# Shaping a nanobody around a tryptophan on RsfS

A tryptophan, with its broad aromatic ring, sits on a strand of the ribosomal silencing factor RsfS from Verrucomicrobiota, at the site our 121-residue nanobody is modelled to cover. All structures and binding outcomes here are computed, so experiments could tell a different story.

The target: MKKPSGLALAKLCREISLDKKALNPVIIDLRNIASMTDYFVIVSAQSEPQLKAIANALEKTLKDDHGVRPIATDGFPASQWIVVDYGDVLVHIFHETKRKMYALEELWGDAPVIA

The starting nanobody: QVQLVESGGGLVQAGGSLRLSCAASGFTASLYIMWWYRQAPGKEREWVAAILNLRDRTWYADSVKGRFTISRDNAKNTVYLQMNSLKPEDTAVYYCNVLFSDDRGNLYQYWGQGTQVTVSA

Modelled complex:
């Protein structure tokens, strides 16, 4: 099986995050507004340890099972926001309180949301 | 104190160019996104462009793609919006916005006060 990319990778990132009890996952389709990224995956966590656990699970599972590694990661060590950059997919992990407070999905305008 | 100050707005003829600047002060962050938004009279505020400082990833609204370019200068903590081939429909107050993590890992958002861009026919 070829390495996942695009929407397939975004959906896999969502699945892995849900296995770690992430909340309110969304996939935002940026293909009409992005120059270098096709999808965001936005998920929430209830604590800093859970943010880290989700990020670690993404990296380990995609590496071990699919041969996919991030190009870059930031937001460690103690953060309310972690970004895992897979190229055409960016995963944003937010503390749930801050995601709600800043309405972060709305910052990307009219981009379509994929459930 | 975090402050965002926009500059570079003005009056320009259709087809012309302007370069907006958003100068940020009062924060030090390894991870941030800066956006440009605009609001025309009688319309809702709309997103224009964004840059994430992780690998300088950029995004553009469809209405400005190919005409506008967002960029940043790490040394100056400044984000730019180069606006080319301007149209009367680009007339608006342009705002910058930042989302960043502080050194304790807390997430904050701030808005600038805006700069007027007017494109005459």
């Amino acid at each position: 099986m070829k390495k996942p990319s695009g929407l397939a990778l975004a959906k896999l990132c969502r699945e892995i995050s849900l296995d770690k009890k992430a909340l309110n996952p969304v996939i935002i389709d940026l293909r009409n507004i992005a120059s270098m990224t096709d999808y965001f995956v936005i998920v929430s966590a209830q604590s800093e340890p859970q943010l880290k656990a989700i990020a670690n699970a993404l990296e380990k599972t995609l590496k071990d099972d699919h041969g996919v590694r991030p190009i870059a990661t930031d937001g460690f060590p103690a953060s309310q926001w972690i970004v895992v950059d897979y190229g055409d997919v960016l995963v944003h992990i937010f503390h749930e309180t801050k995601r709600k407070m800043y309405a972060l999905e709305e910052l990307w305008g009219d981009a379509p949301v994929i459930a | 104190q975090v402050q965002l100050v926009e500059s570079g707005g003005g009056l320009v003829q259709a087809g012309g160019s302007l370069r907006l600047s958003c100068a940020a002060s009062g924060f030090t962050a390894s991870l941030y996104i800066m956006w440009w938004y605009r609001q025309a009279p009688g319309k809702e505020r709309e997103w224009v462009a964004a840059i994430l400082n992780l690998r300088d990833r950029t995004w553009y609204a469809d209405s400005v793609k190919g005409r506008f370019t967002i960029s940043r200068d790490n040394a100056k903590n400044t984000v730019y919006l180069q606006m080319n081939s301007l149209k009367p429909e680009d007339t608006a107050v342009y705002y910058c916005n930042v989302l960043f993590s502080d050194d304790r890992g807390n997430l904050y958002q701030y808005w600038g006060q805006g700069t007027q861009v007017t494109v005459s026919a």

Numbering runs sequentially along each chain and follows no antibody scheme. Each candidate is compared with the parent sequence, the best design up to that point.

## Arginine in place of Ser30, threonine in place of Ser101

The binder's Ser30, in CDR1, grazes target Asp74, while Ser101, in CDR3, brushes target Ser79 and Trp81. Is this candidate predicted to bind more strongly or more weakly?

More strongly, and both mutations are carried forward. Arg30 skims the target from Asp74 to Ala78, and Thr101 packs against Trp81. A positive charge near the aspartate and an extra methyl against the ring could each help.

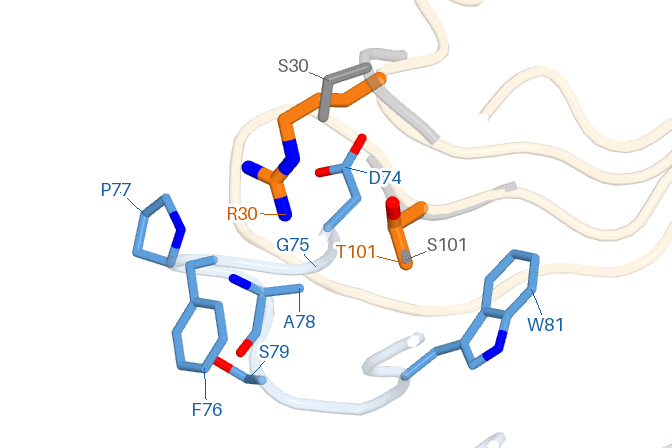
Arg30 and Thr101 near target Asp74 and Trp81, with old side chains gray, new ones orange and target residues blue. In every panel, a dashed line is a polar contact in that particular model; the discussion ignores those that don't recur across predictions.

## Leucine in place of Tyr32, aspartate in place of Asn97

The binder's Tyr32 (CDR1) only grazes target Trp81, and Asn97 (CDR3) is equally marginal at target Leu107. Does the model have this candidate binding less or more avidly?

Far less avidly, with no reliable placement on the target. Such faint contacts don't explain the loss, though a partly buried charge at 97 might.

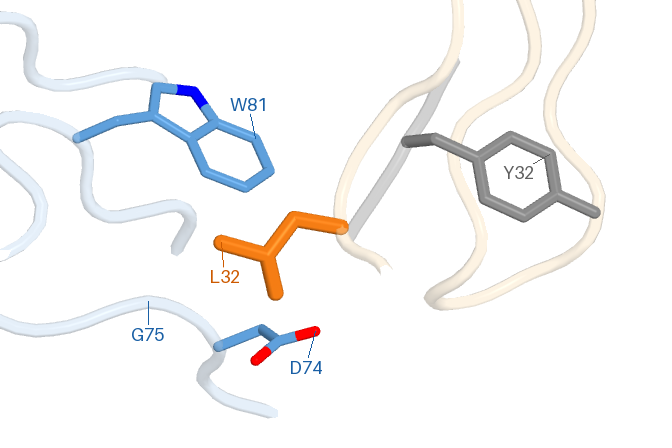
Leucine in place of Tyr32, with target Asp74, Gly75 and Trp81.

## Threonine in place of Arg55, tyrosine in place of Arg57

Both CDR2 arginines form salt bridges with target Asp85. Arg55 also lies against target Ile71 and Ala72, while Arg57 hydrogen-bonds to Thr37 and the Gly87 backbone. How does predicted engagement change?

It weakens. Thr55 hardly reaches the target, though Tyr57 hydrogen-bonds to Asp85 and rests against Met36, Thr37 and Leu90. Leaving Asp85 without either positive partner is the likely cost.

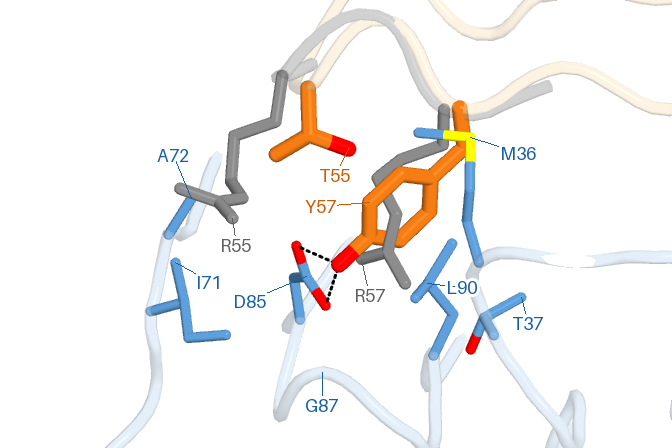
Thr55 and Tyr57 with target Thr37, Ala72, Asp85 and Leu90.

## Serine in place of Arg30, leucine in place of Gln109

The binder's Arg30 skims the target loop beyond Asp74, and Gln109, in CDR3, leans on target Tyr102. Would you agree that this candidate is a better predicted binder?

You shouldn't: it comes out much worse. Ser30 just brushes Asp74, and Leu109 leaves Tyr102 for glancing contact with target Lys100 and Ala103. Either change could be responsible.

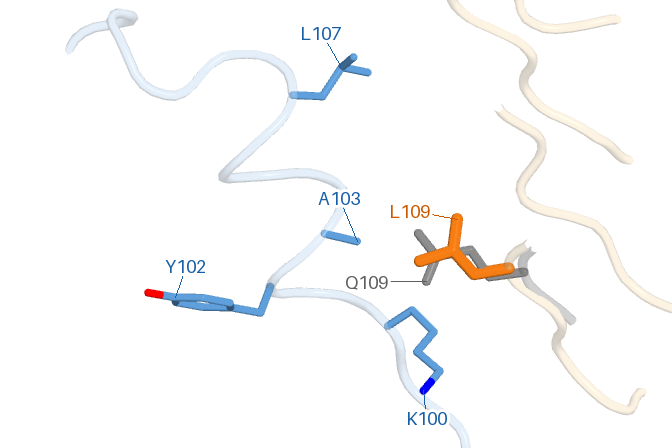
Leucine in place of Gln109, with target Lys100, Tyr102 and Ala103.

## Methionine in place of Asn97, tryptophan in place of Leu107

The binder's Asn97 grazes target Leu107. Its own Leu107, in CDR3, nestles against target Trp81, Phe94 and Lys98, with backbone hydrogen bonds to Gln80 and Lys98. Should this candidate be a priority to make?

No, predicted binding falls sharply and the complex is uncertain. Tryptophan may not fit a space that suits leucine, although Met97 could contribute.

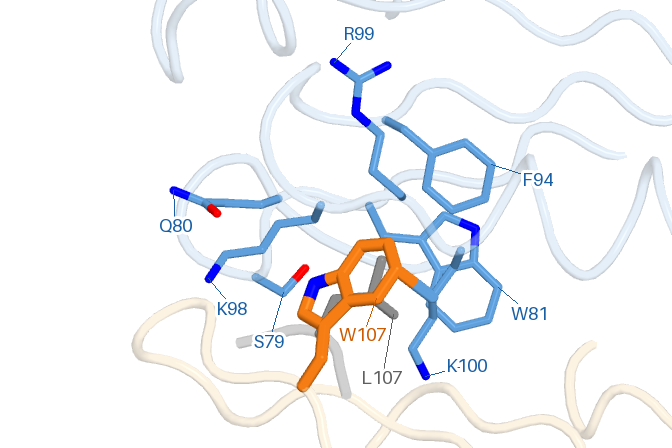
Tryptophan in place of Leu107, with target Trp81, Phe94 and Lys98.

## Methionine in place of Arg30, arginine in place of Gly105

The binder's Arg30 lies lightly along target Asp74 to Ala78, and Gly105, in CDR3, hydrogen-bonds backbone to backbone with target Gln80. Is predicted binding up, down or flat?

Far down, without a trustworthy pose. So close a backbone approach may leave no room for a side chain at 105, and the charge at 30 is also gone.

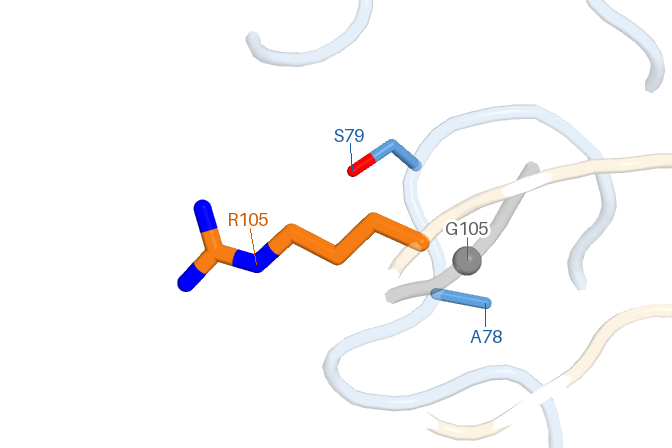
Arginine in place of Gly105, laid onto the parent's pose beside target Ala78 and Ser79.

## Asparagine in place of Leu31, glycine in place of Tyr108

The binder's Leu31, in CDR1, sits against target Asp74 and Trp81, while Tyr108, in CDR3, grazes target Tyr102. Is this a stronger or weaker binder in the model?

Much weaker, with no settled position. Polar asparagine is probably poor cover for the tryptophan ring, and glycine may loosen CDR3.

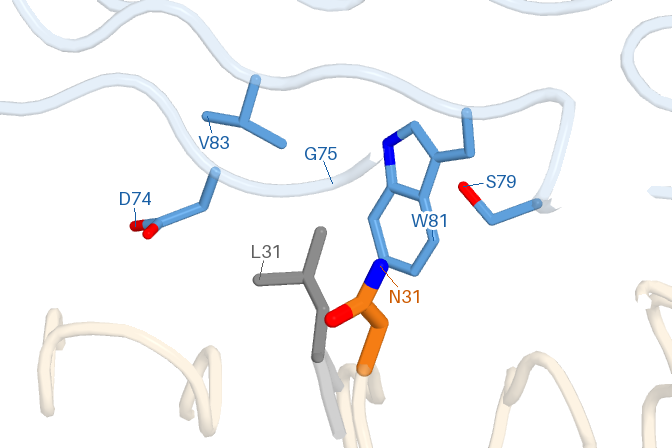
Asparagine in place of Leu31, with target Asp74, Trp81 and Val83.

## Proline in place of Leu52, valine in place of Leu107

The binder's Leu52, in CDR2, touches target Trp81, as does its Leu107, which also meets Phe94 and Lys98. Should we expect more or less avid binding?

Far less avid, and the model cannot place the candidate confidently. Proline may distort CDR2, and the shorter valine may leave a gap.

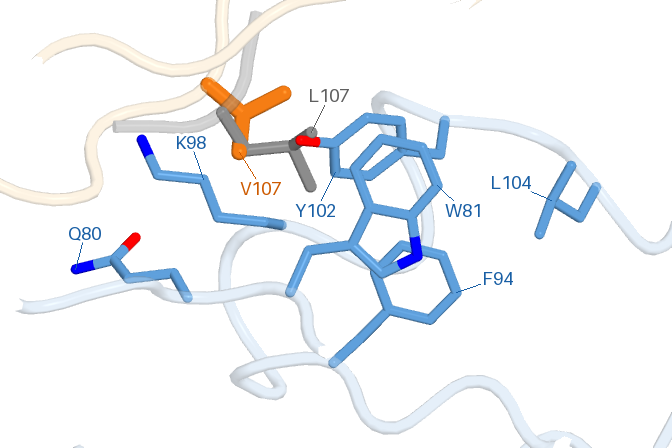
Valine in place of Leu107, with target Trp81, Phe94 and Lys98.

## Tyrosine in place of Leu54, threonine in place of Arg55

In CDR2, Leu54 covers target Ala72, Asp74 and Val83, while Arg55 contacts Ile71 and Ala72 and pairs with Asp85. What happens to computed engagement?

It weakens greatly, leaving no dependable pose. A salt-bridging group is gone, and tyrosine may crowd the target's strands.

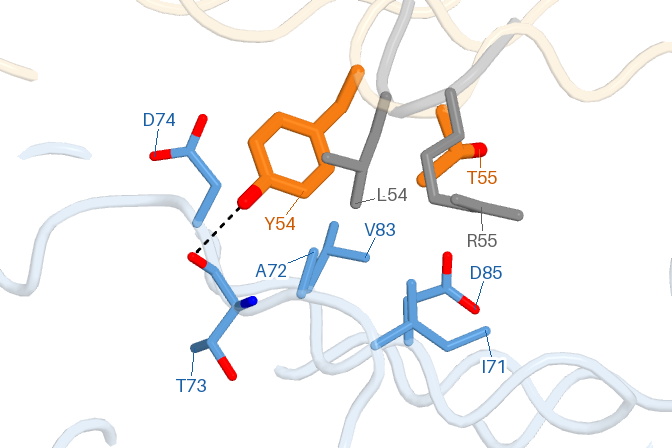
Tyr54 and Thr55 with target Ala72, Asp74, Val83 and Asp85.

## Valine in place of Leu31, isoleucine in place of Leu54

The binder's Leu31 rests on target Asp74 and Trp81, and Leu54 on Ala72, Asp74 and Val83. Suppose someone claims this candidate binds better: does the model agree?

No, it predicts far worse binding. Both replacements keep most of those partners, but Ala72 is lost. Nearby, binder Leu52 leaves Trp81 and Trp59 leaves target Leu90, while Arg57 gains Leu90 and Leu99 gains target Tyr102. Branching closer to the backbone may shift the whole fit.

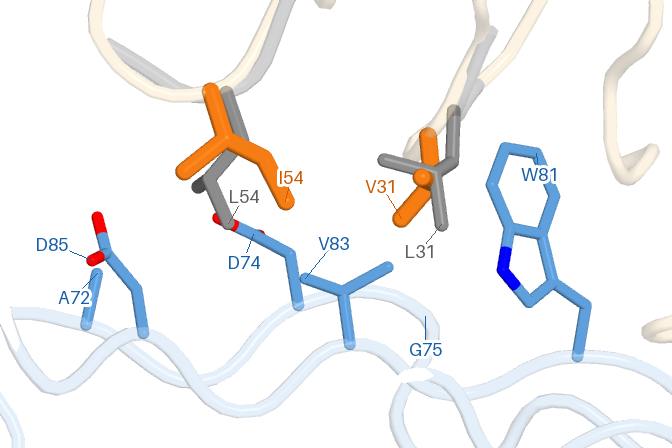
Val31 and Ile54 with target Asp74, Trp81 and Val83.

## Lysine in place of Arg57, phenylalanine in place of Leu107

The binder's Arg57 bonds with target Thr37, Asp85 and Gly87, and its Leu107 lies among Trp81, Phe94 and Lys98. Is this one worth prioritizing?

No, expected binding drops steeply and the pose is unreliable. Lysine keeps the charge, so suspicion leans toward the ring at 107, without proof.

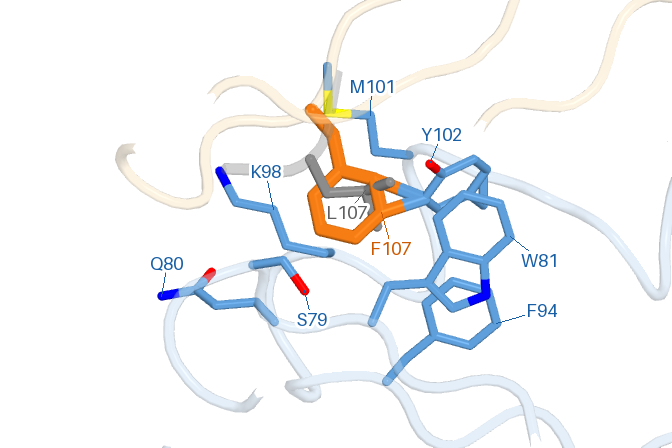
Phenylalanine in place of Leu107, with target Trp81, Phe94 and Lys98.

## Asparagine in place of Leu31, leucine in place of Tyr108

The binder's Leu31 lies against target Asp74 and Trp81, and Tyr108 brushes target Tyr102. Which way does predicted binding go?

Far down, with no credible placement. Asn31 has now fared badly alongside different residues at 108, suggesting that 31 needs a nonpolar side chain.

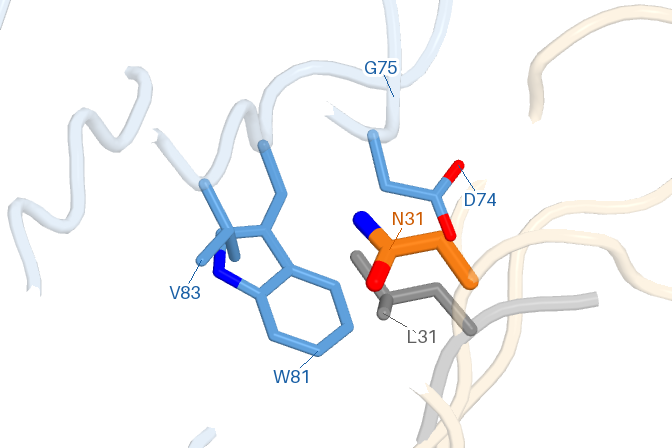
Asparagine in place of Leu31, beside target Asp74, Trp81 and Val83.

## Leucine in place of Ile33, leucine in place of Gly105

The binder's Ile33, in CDR1, presses on target Trp81, and Gly105 pairs with the backbone of target Gln80. Is the modelled binding stronger or weaker?

Much weaker, and the docking is uncertain. This again fits a need for glycine at 105, though reshaping 33 could also disturb the packing.

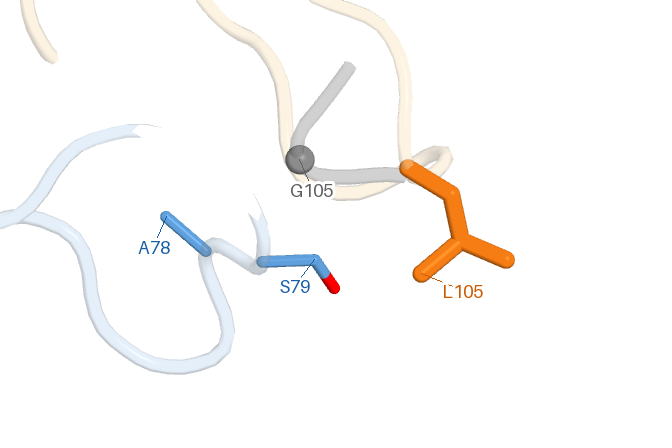
Leucine in place of Gly105, laid onto the parent's pose beside target Ala78 and Ser79.

## Isoleucine in place of Arg57, leucine in place of Gln109

The binder's Arg57 salt-bridges target Asp85 and hydrogen-bonds to Thr37 and Gly87, while Gln109 leans on target Tyr102. Is predicted binding more or less avid?

More avid, and both mutations join the parent sequence. Ile57 packs against Thr37 and Leu90, and Leu109 against Tyr102. Elsewhere, binder Arg30 gains a salt bridge to target Asp74 and Tyr37 a hydrogen bond to target Glu106, though some packing is lost, including binder Trp35 on target Trp108.

Position 57 apparently needs no charge while Arg55 remains. Leu109's earlier poor showing may therefore reflect the accompanying loss of Arg30.

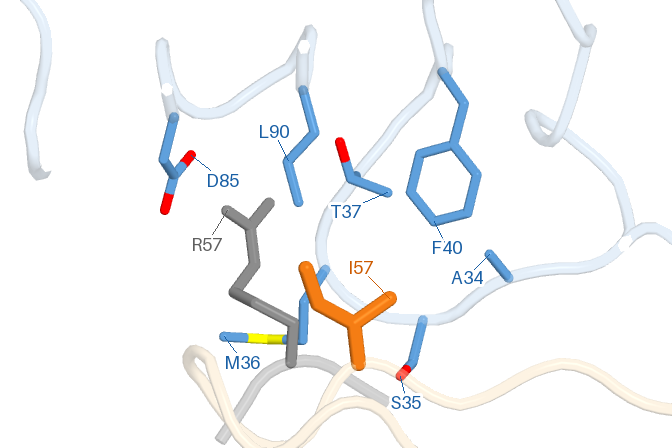
Isoleucine in place of Arg57, with target Thr37, Asp85 and Leu90.

## Glutamine in place of Tyr32, leucine in place of Tyr108

The binder's Tyr32 grazes target Trp81, and Tyr108 grazes target Tyr102. How does modelled engagement respond?

It strengthens, and both mutations are kept. The new contacts are just as faint, and binder Thr101 no longer packs on Trp81, so the contacts don't explain the gain. Tolerance of Leu108 here does point further toward Asn31 as the earlier problem.

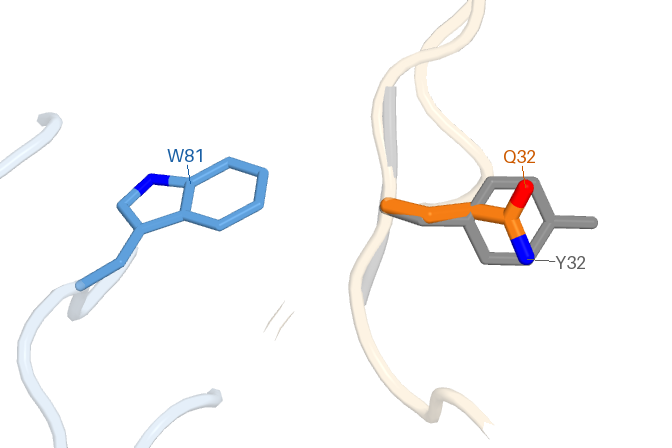
Glutamine in place of Tyr32, beside target Trp81.

## Histidine in place of Leu52, methionine in place of Leu107

The binder's Leu52 meets target Trp81. Its Leu107 contacts Trp81, Phe94 and Lys98, with backbone hydrogen bonds to Gln80, Lys98 and Tyr102. Would you agree that this candidate should bind better?

The prediction disagrees: it is far worse, with no convincing pose. Histidine brings polarity to a greasy contact, and methionine may lack the shape needed at 107.

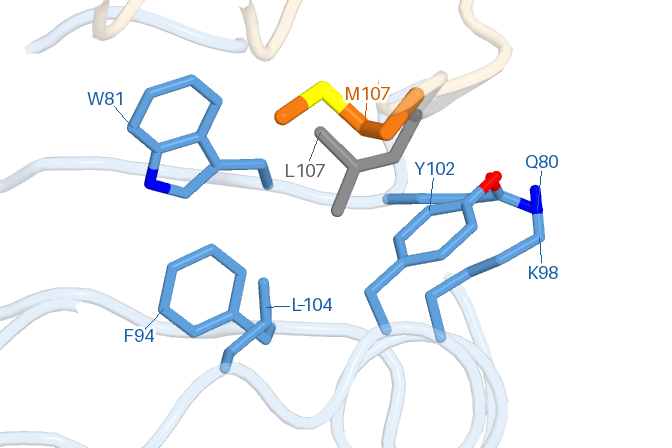
Methionine in place of Leu107, laid onto the parent's pose with target Trp81, Phe94 and Lys98.

## Leucine in place of Trp59, methionine in place of Leu108

The binder's Trp59, in CDR2, now spans target Leu30, Ile33, Ala34, Phe40 and Trp108, and hydrogen-bonds to the target's Leu107 backbone. Binder Leu108 brushes target Tyr102. Should this candidate go to the front of the queue?

No, predicted binding falls. Leu59 keeps Leu30, Ile33 and Ala34 but loses both aromatic partners and the hydrogen bond. Met108 stays peripheral, so the smaller side chain at 59 is the likelier cause.

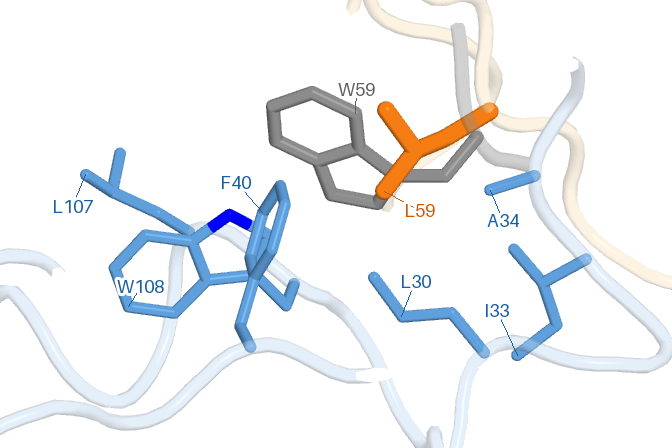
Leucine in place of Trp59, with target Leu30, Ile33, Phe40 and Trp108.

## What RsfS wants from a binder

The best design carries Arg30, Gln32, Ile57, Thr101, Leu108 and Leu109. It has a confidently modelled interface and is predicted to bind far better than the start.

Its sequence: QVQLVESGGGLVQAGGSLRLSCAASGFTARLQIMWWYRQAPGKEREWVAAILNLRDITWYADSVKGRFTISRDNAKNTVYLQMNSLKPEDTAVYYCNVLFTDDRGNLLLYWGQGTQVTVSA

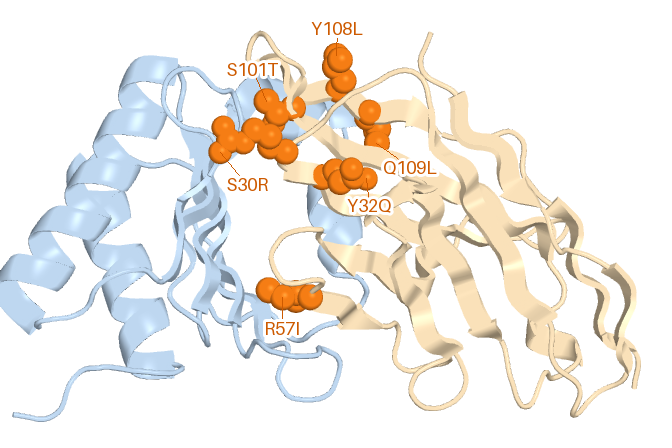
The final complex, target pale blue and binder pale orange, with side chains that differ from the start as orange spheres.

Mutations always came in pairs, so conclusions about single positions are inferences. The predictions favor aliphatic cover for target Trp81, supplied by binder Leu31, Ile33, Leu52, Leu99 and Leu107, with Leu54 on nearby Val83. Shape seems to matter: every candidate replacing binder Leu107 fares far worse. Glycine at 105 appears to suit the close backbone pairing with target Gln80.

Around that core, they favor arginines at 30 and 55 for target Asp74 and Asp85, nonpolar side chains at 57 and 109 for target Leu90 and Tyr102, and tryptophan at 59 to reach target Phe40 and Trp108. Binder positions 32 and 108 can do without their rings. The predictions argue against polar or reshaped side chains in the cover over Trp81, any side chain at 105, and leaving Asp85 without a positive partner.